# Swaps in an antibody Fv directed at Cas1

The target comes from the CRISPR-associated endonuclease Cas1 of Methanobrevibacter and may be just one domain of it.

Target: MKIVIDGYNKSIHKKDNQIVIHEKDKIIDSIKASSVNDITITGKGYITFDALNLIAENNIKFMAINPKEC

Starting Fv: VH: QVQLVQSGGGVVQPRRSLRLSCAASGFTFSDHIMHWVRQAPGKGLEWVAVIWFDGSKKYYADSVKGRFTVSRDNSKNTLYLQMNSLRAEDTSVYYCARQGPQALPVDDNYQPGMTWGQGTLVTVSS VL: QPVLTQPPSASGSPGQRVTISCSGSSSNIGDNLVNWYQQLPGTAPKLLIYSDNKRPSGVPDRFSGSKSGTSASLAISGLQSEDEAVYYCAAYIFDSDTPLVFGGGTKLTVL

This is the structural model for those sequences.
């Protein structure tokens, strides 16, 4: 699975081997890390250290693309 | 190709039991939360139960709590619904459903939202 | 009773635009994202719209979704005879013991 995280006020968290996406203070999606191949971010937000470690453990490609640089 | 093939339906008398099966193929079954959803004849969709990837969490609709049990066998790629103490109001088409991403855009090789089996009719009548 | 409220029926002529409403509360539609499912006669539901307004691959762009406050809407433009189906709104509520809630369904008739 390849996922795209766009827009503002998004954040990437870890819970129980899941990649959990928040928008502000609310969970908007949750995906098991083992099912993800690629994460591309095109918006603004943050990622927790726990989520970054989960991404690394599952060999997920993590890429940040500035839309203005394309 | 993602497939959810259901079996185990039929006609059964009140207060008896029935077990439904949902055989999965074309995806990594153990990576997905699974649901049961039912639809009474001529009626709308009613969520019944959910089970986590490893079976660690299960939740039920109030209408079936204490009577129905959801389970899975990840080694057989199969989801189950054990229905005990059946009532006439349990008469429905029962769907198994695979949970995908609910919000994020995904590539064309992945289905967001719920992916549904073909449904299995359960009729509870005396 | 369905948690989300939809009109029981809607109709339109070929080529017209039809909208189907879905009303809920802050705890379901207001705080969470809305999906729409199409159920053709005798078939399982099929995802039509997710995340309020996104189309999965293979869904024509004449289907669109929107949300305002605690109300969601499905719009079908360029209505075709194959659009005759029942349409369900749904919400997914993360961290709930009742995570998936549905509307009562709207039967669309193409005249």
């Amino acid at each position: 699975m390849k996922i795209v995280i766009d827009g503002y006020n998004k954040s990437i968290h870890k819970k129980d081997n899941q990649i959990v996406i928040h928008e502000k203070d609310k969970i908007i999606d949750s995906i098991k890390a083992s099912s993800v191949n690629d994460i591309t971010i095109t918006g603004k937000g943050y990622i927790t250290f726990d989520a970054l470690n989960l991404i690394a453990e599952n060999n997920i490609k993590f890429m940040a693309i500035n839309p203005k640089e394309c | 190709q993602v497939q959810l093939v259901q079996s185990g339906g039929g006609v059964v008398q009140p207060r008896r039991s029935l077990r439904l099966s949902c055989a999965a193929s074309g995806f990594t079954f153990s990576d997905h939360i699974m649901h049961w959803v039912r639809q009474a004849p001529g009626k709308g969709l009613e969520w019944v139960a959910v089970i986590w990837f490893d079976g660690s969490k299960k939740y039920y609709a109030d209408s079936v709590k204490g009577r129905f049990t959801v389970s899975r066998d990840n080694s057989k790629n199969t989801l189950y619904l054990q229905m005990n103490s059946l009532r006439a109001e349990d008469t429905s088409v029962y769907y198994c459903a695979r949970q995908g991403p609910q919000a994020l855009p995904v590539d064309d090789n992945y289905q967001p939202g719920m992916t549904w089996g073909q449904g299995t009719l359960v009729t509870v009548s005396s | 009773q369905p948690v989300l409220t939809q009109p029981p029926s809607a109709s339109g002529s070929p080529g017209q635009r039809v909208t189907i409403s879905c009303s809920g509360s802050s705890s379901n539609i207001g705080d969470n994202l809305v999906n729409w499912y199409q159920q053709l006669p005798g078939t399982a539901p099929k995802l039509l719209i997710y995340s309020d307004n996104k189309r999965p691959s293979g869904v024509p762009d004449r289907f669109s979704g929107s949300k305002s406050g605690t109300s969601a809407s499905l719009a079908i433009s360029g209505l075709q005879s194959e659009d005759e189906a029942v349409y369900y709104c749904a919400a997914y509520i993360f961290d709930s013991d009742t995570p998936l809630v549905f509307g009562g369904g709207t039967k669309l008739t193409v005249l």

Nothing here is measured in a lab: every structure and every outcome is a computed prediction. Binder residues carry H: or L: for the heavy or light chain, numbered sequentially along each, and unprefixed residues belong to the target.

The starting design sits mostly on the target's strands. In CDR-H3, H:P105 and H:D107 pair backbone to backbone with V4 and K2, while H:Q102, H:A103 and H:L104 hydrogen-bond to D29 through their backbones. H:P101 and H:Y110 rest on M1. Nearby, H:D31 and H:F53 meet K32, and L:F94 lies along I27 to S30. This is the initial working design, the best so far, against which each variant is compared.

## L:F94->L

Predicted affinity after L:F94->L stands far below that of the working design. The CDR-L3 phenylalanine covers I27, I28, D29 and S30, and with leucine the complex cannot be placed reliably. Leucine is hydrophobic too, so what it lacks may be the ring's broad, flat face.

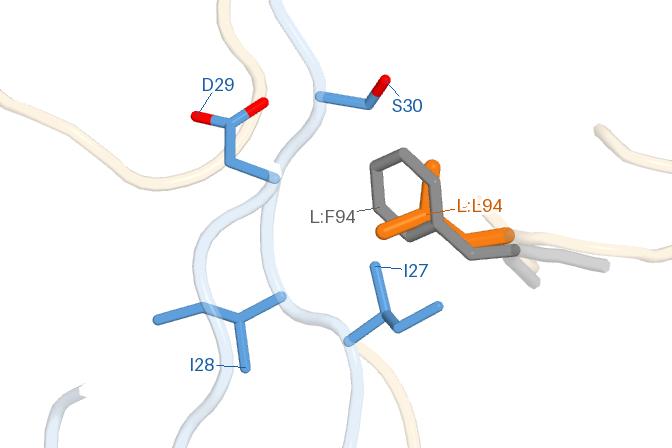
L:F94->L beside target I27 to S30, with the old side chain gray, the new one orange and target residues blue. The close-ups each come from a single predicted structure, whose polar contacts are dashed; the text counts only contacts that most of the models share.

## L:D31->N

The L:D31->N variant is predicted to leave the binder about as able to bind the target. In CDR-L1, asparagine still lies against K26 but gives up aspartate's salt bridge. That charge pair apparently adds little, and the working design keeps aspartate.

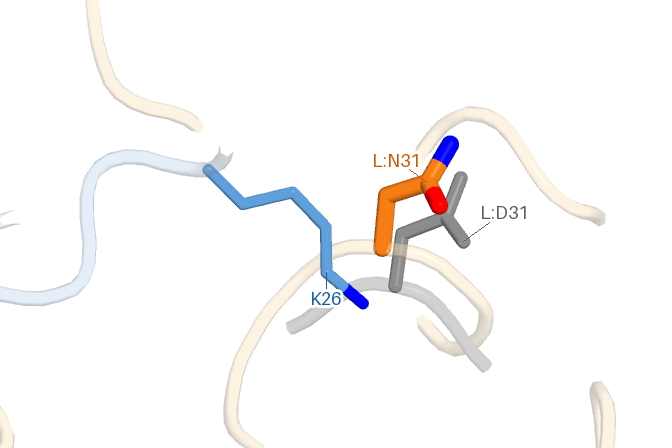
L:D31->N next to target K26.

## L:D95->P

If the binder acquires L:D95->P, the complex is expected to be much less stable. The CDR-L3 aspartate forms a salt bridge with K15, whereas proline only grazes I27. L:F94 also leaves I28, H:P101 leaves I31, and H:A103 stops packing on D29. Lost charge and a constrained backbone could both contribute.

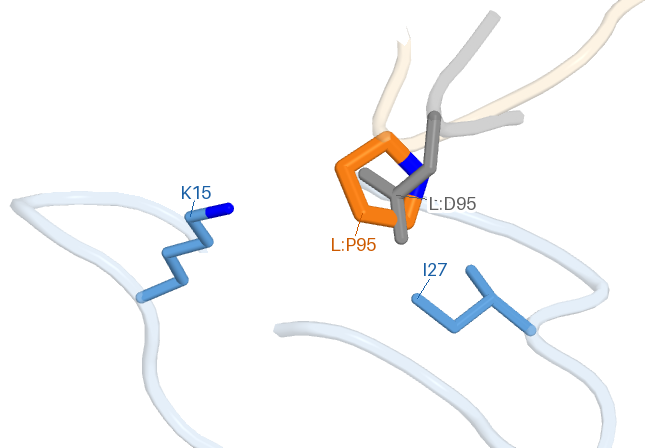
L:D95->P with target K15 and I27.

## H:A103->V

With H:A103->V introduced, computed affinity falls. Valine keeps this CDR-H3 position's contacts with D29 but trades I28 for I3 and I21. Further along, H:V106 moves from M1 to K2, and H:D107 loses its backbone bond to K2. A new salt bridge between L:K54 and D6 does not compensate. The branched side chain seems to push the loop out of its pairing.

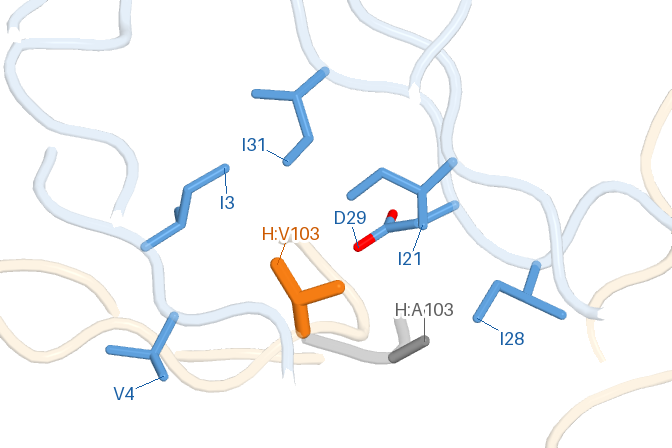
H:A103->V among target I3, I21, I28 and D29.

## H:F53->L

Modelled affinity after H:F53->L sits far below that of the working design. The CDR-H2 ring rests on Q18 and K32, and the leucine variant yields no trustworthy arrangement to inspect. An aromatic face suits long polar side chains such as these, and leucine may be too small a substitute.

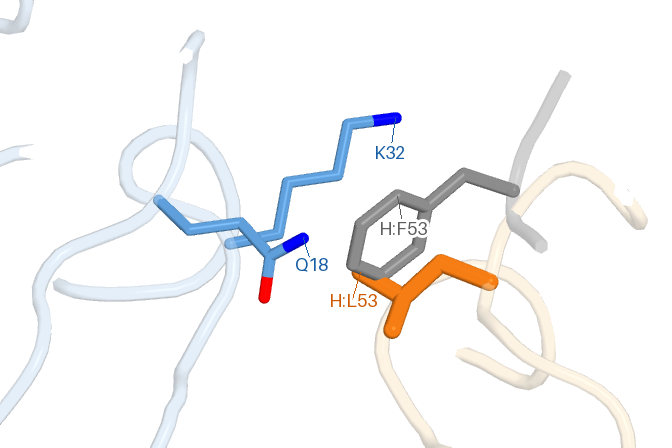
H:F53->L beside target Q18 and K32.

## L:F94->H

L:F94->H is predicted to leave the binder less able to bind. Histidine stays on I27, I28 and D29 and hydrogen-bonds to the I28 backbone, but it no longer reaches S30. The drop is milder than with leucine, suggesting that a flat ring helps and a larger, nonpolar one helps more.

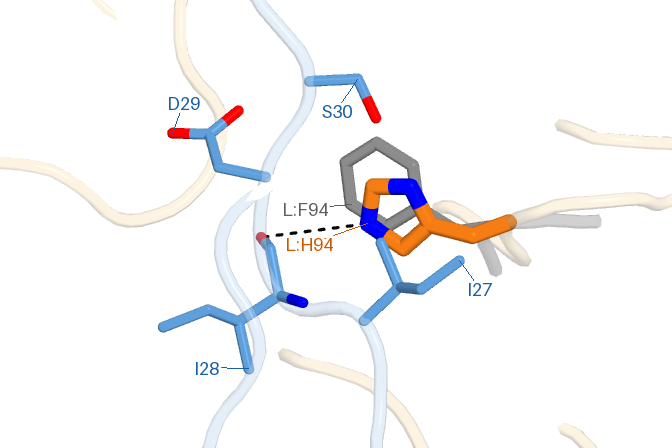
L:F94->H along target I27 to S30.

## L:L33->F

Assuming the binder acquires L:L33->F, the modelled complex is about as stable as before. The CDR-L1 leucine only brushes I28, and phenylalanine settles against it. Meanwhile H:A103 stops packing on D29 and H:L104 leaves I3, so gains and losses may cancel. The swap is not carried forward.

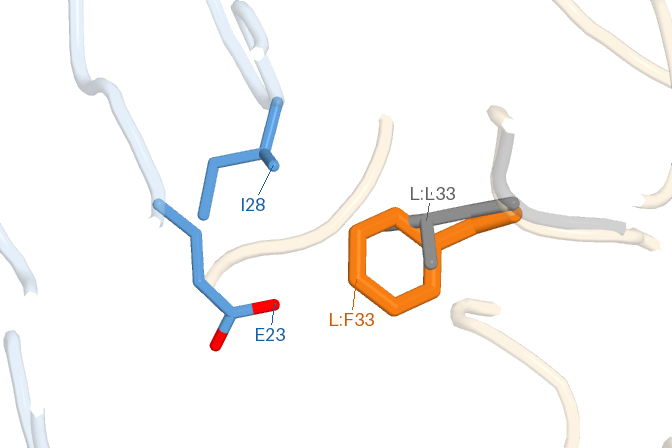
L:L33->F near target E23 and I28.

## H:D31->Y

With H:D31->Y, predicted affinity drops sharply. The CDR-H1 aspartate forms a salt bridge with K32, hydrogen-bonds to S34 and touches S35. Tyrosine lies on the serines but makes neither polar bond, and H:P101 comes away from M1 and I31. This polar spot appears to suit a small acid better than a bulky ring.

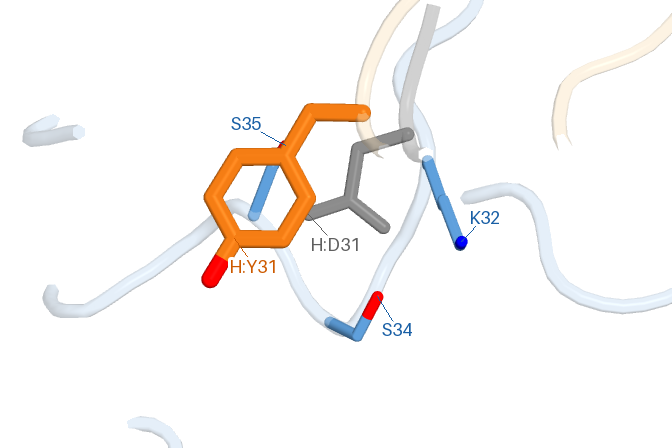
H:D31->Y with target K32, S34 and S35.

## H:D107->E

Computed affinity after H:D107->E stands above that of the working design. Glutamate keeps the charge and the backbone bond to K2, but its longer side chain packs on V4 instead of K2. The neighbouring H:D108 now rests on M1 and K2 and hydrogen-bonds to the K2 backbone. The gain plausibly comes from this closer fit of CDR-H3 along the strand. H:E107 joins the working design.

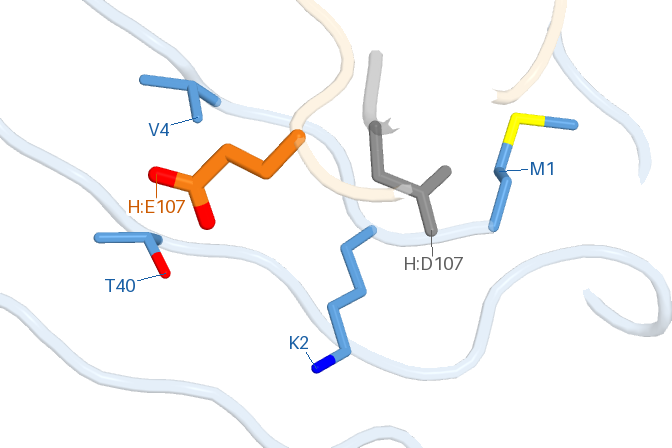
H:D107->E near target M1, K2 and V4.

## H:L104->Y

The H:L104->Y variant is expected to be far less able to bind. In the current working design, this CDR-H3 leucine touches I5, I21 and D29, and its backbone hydrogen-bonds to D29. Tyrosine additionally reaches I3, V4 and I28 but loses that bond. H:E107 gains K2, while H:P101 leaves I31 and H:D31 stops packing on S34. The ring may fit only by displacing the loop.

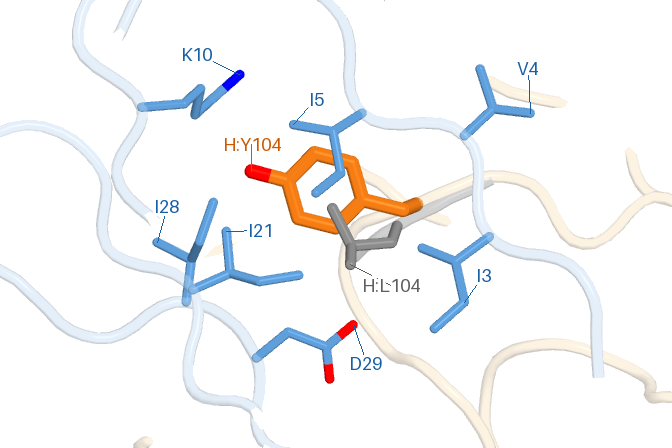
H:L104->Y among target I3, V4, I5, I21, I28 and D29.

## H:L104->Q

Given H:L104->Q, the complex is predicted to be about as stable as before. Glutamine loses I5 but keeps I21, D29 and the backbone hydrogen bond. Since a flexible polar side chain is tolerated, preserving that bond may matter more than hydrophobicity. Leucine stays in the working design.

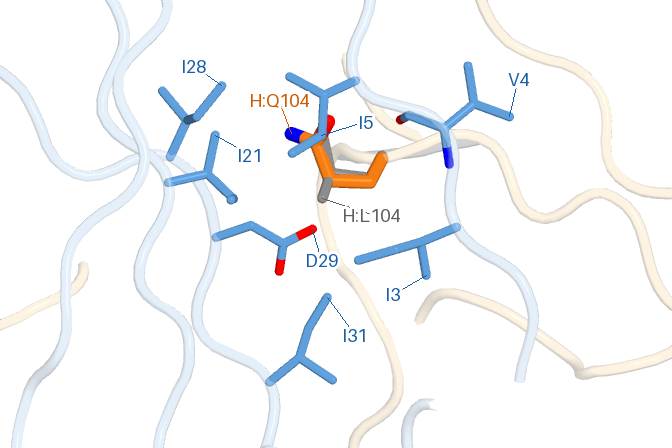
H:L104->Q near target I5, I21 and D29.

## H:D31->F

With H:D31->F introduced, modelled affinity falls steeply, and no dependable binding geometry emerges. Phenylalanine can supply neither aspartate's salt bridge to K32 nor its hydrogen bond to S34. As with tyrosine, missing polar bonds and added bulk are both plausible causes.

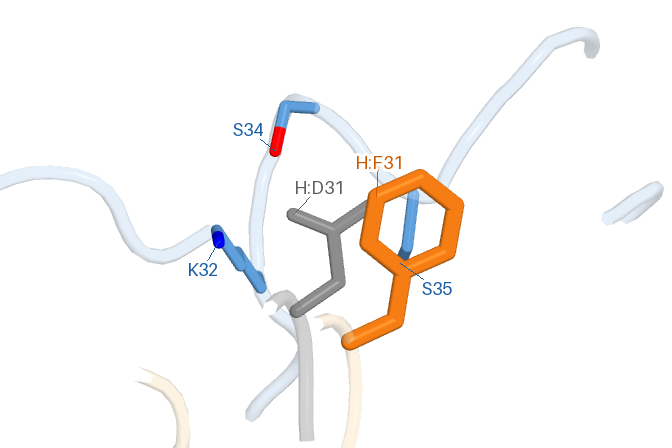
H:D31->F beside target K32, S34 and S35.

## H:L104->F

Predicted affinity after H:L104->F lies below that of the working design. The ring keeps leucine's packing partners and adds I3, V4, K10 and I28, but the backbone bond to D29 goes and H:P105 stops packing on V4. Both aromatic swaps lose the D29 bond, which may outweigh their wider reach. The contacts do not settle why tyrosine costs more.

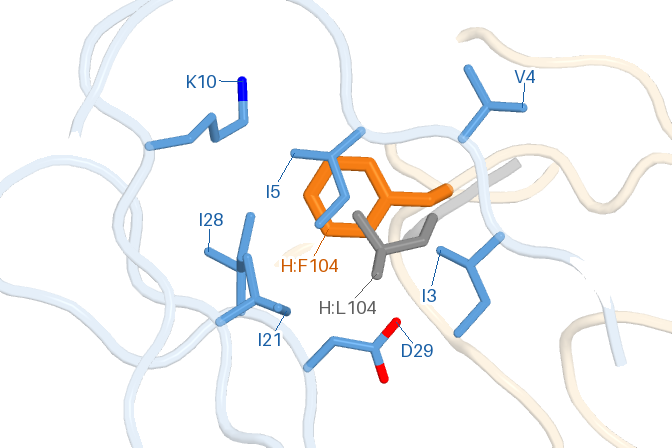
H:L104->F among target I3, V4, I5, K10, I21, I28 and D29.

## H:P101->Y

H:P101->Y is predicted to leave the binder much less able to bind. The CDR-H3 proline nestles against M1 and I31, whereas tyrosine only skims D29. Packing is also lost between H:A103 and D29, H:L104 and I5, and H:D31 and S34. H:K57 gains a salt bridge to D16 and H:E107 touches K2, without making up the difference. Compact, rigid proline probably both fills this spot and shapes the loop.

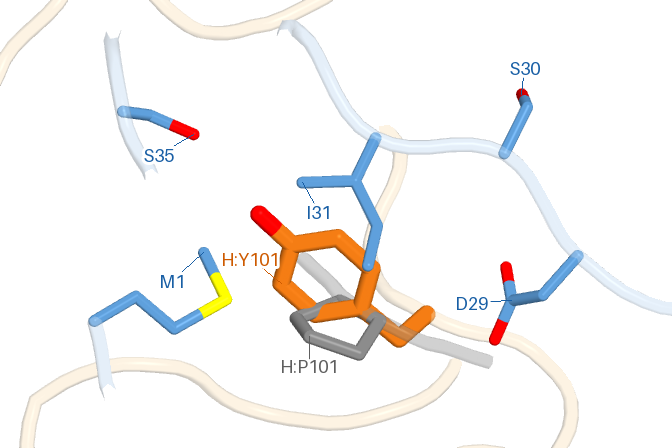
H:P101->Y near target M1, D29 and I31.

## H:Y110->L

If the binder takes on H:Y110->L, the computed complex is far less stable. Leucine still touches M1, as tyrosine does. However, H:P101 leaves M1, H:P105 loses its backbone bond to V4, and H:D31 stops packing on S34. The tyrosine may brace CDR-H3 in a way that the M1 contact alone does not reveal.

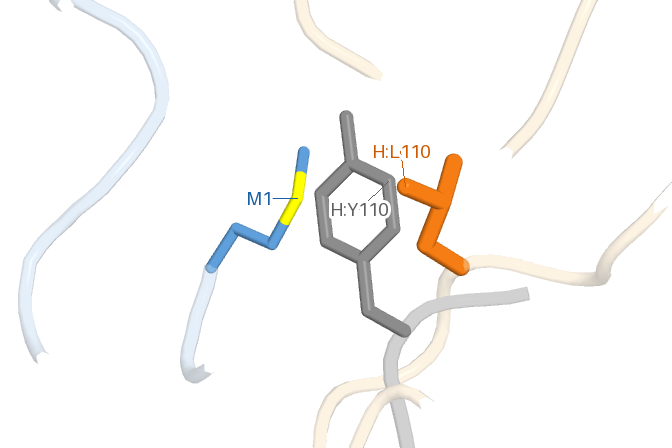
H:Y110->L against target M1.

## H:Y110->I

With H:Y110->I, predicted affinity falls a long way. Isoleucine also reaches M1, yet the H:P105 bond to V4 and the H:D31 packing on S34 disappear again. H:P101 leaves I31, while H:K57 gains a salt bridge to D16. Both aliphatic swaps disturb the same strand pairing, consistent with a supporting role for tyrosine.

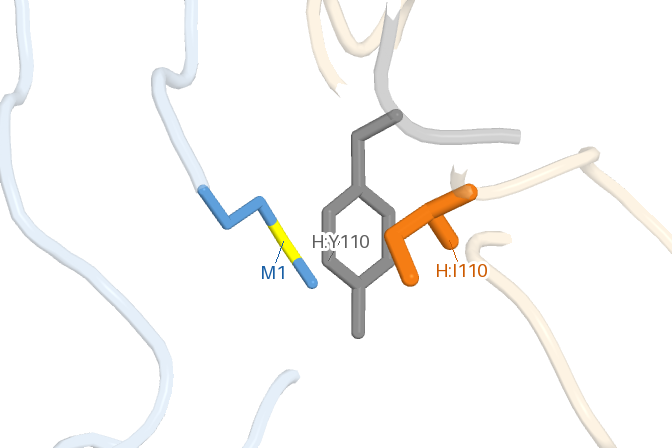
H:Y110->I against target M1.

## H:P105->I

Modelled affinity after H:P105->I stands above that of the working design. Isoleucine keeps proline's backbone bond and packing with V4 and extends to D6. Beta-branched residues favor extended backbones, so it may suit this strand pairing while covering more surface. The swap is carried forward.

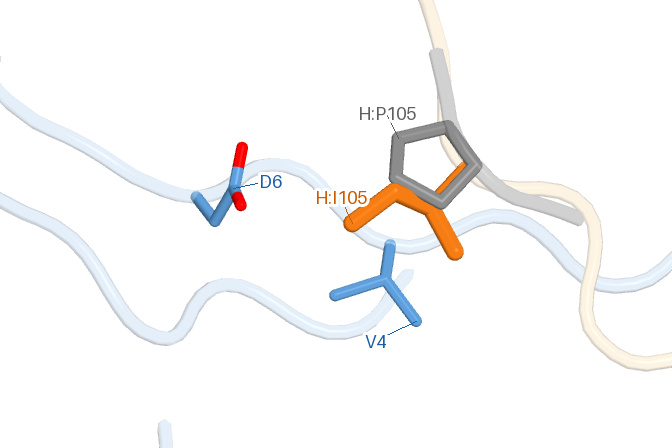
H:P105->I beside target V4 and D6.

## The resulting design

The best design overall is H:D107->E + H:P105->I. It is predicted to bind better than the start, with moderate confidence in the modelled interface.

Final Fv: VH: QVQLVQSGGGVVQPRRSLRLSCAASGFTFSDHIMHWVRQAPGKGLEWVAVIWFDGSKKYYADSVKGRFTVSRDNSKNTLYLQMNSLRAEDTSVYYCARQGPQALIVEDNYQPGMTWGQGTLVTVSS VL: QPVLTQPPSASGSPGQRVTISCSGSSSNIGDNLVNWYQQLPGTAPKLLIYSDNKRPSGVPDRFSGSKSGTSASLAISGLQSEDEAVYYCAAYIFDSDTPLVFGGGTKLTVL

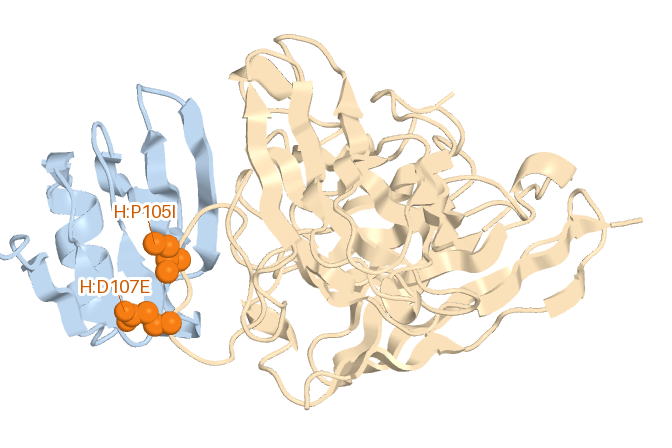
The whole final complex, with the target pale blue, the binder pale orange and the side chains that differ from the start as orange spheres.

## What this target wants

The predictions favor a CDR-H3 that pairs backbone to backbone with K2 and V4 while holding its hydrogen bonds to D29. Along that strand they prefer branched H:I105 and the longer acid H:E107. The rest of the loop does best with compact H:P101, small H:A103, leucine or glutamine at H:104, and tyrosine at H:110.

Around the loop, they favor phenylalanine at H:53 against Q18 and K32, and at L:94 along I27 to S30. Aspartate is preferred at H:31, facing K32 and S34, and at L:95, facing K15. L:31 and L:33 tolerate the swaps tried.

The predictions argue against aromatic bulk at H:31, H:101 and H:104, valine at H:103, proline at L:95, and aliphatic replacements for the rings at H:53, H:110 and L:94. Extra contact tends not to pay when it costs a backbone hydrogen bond.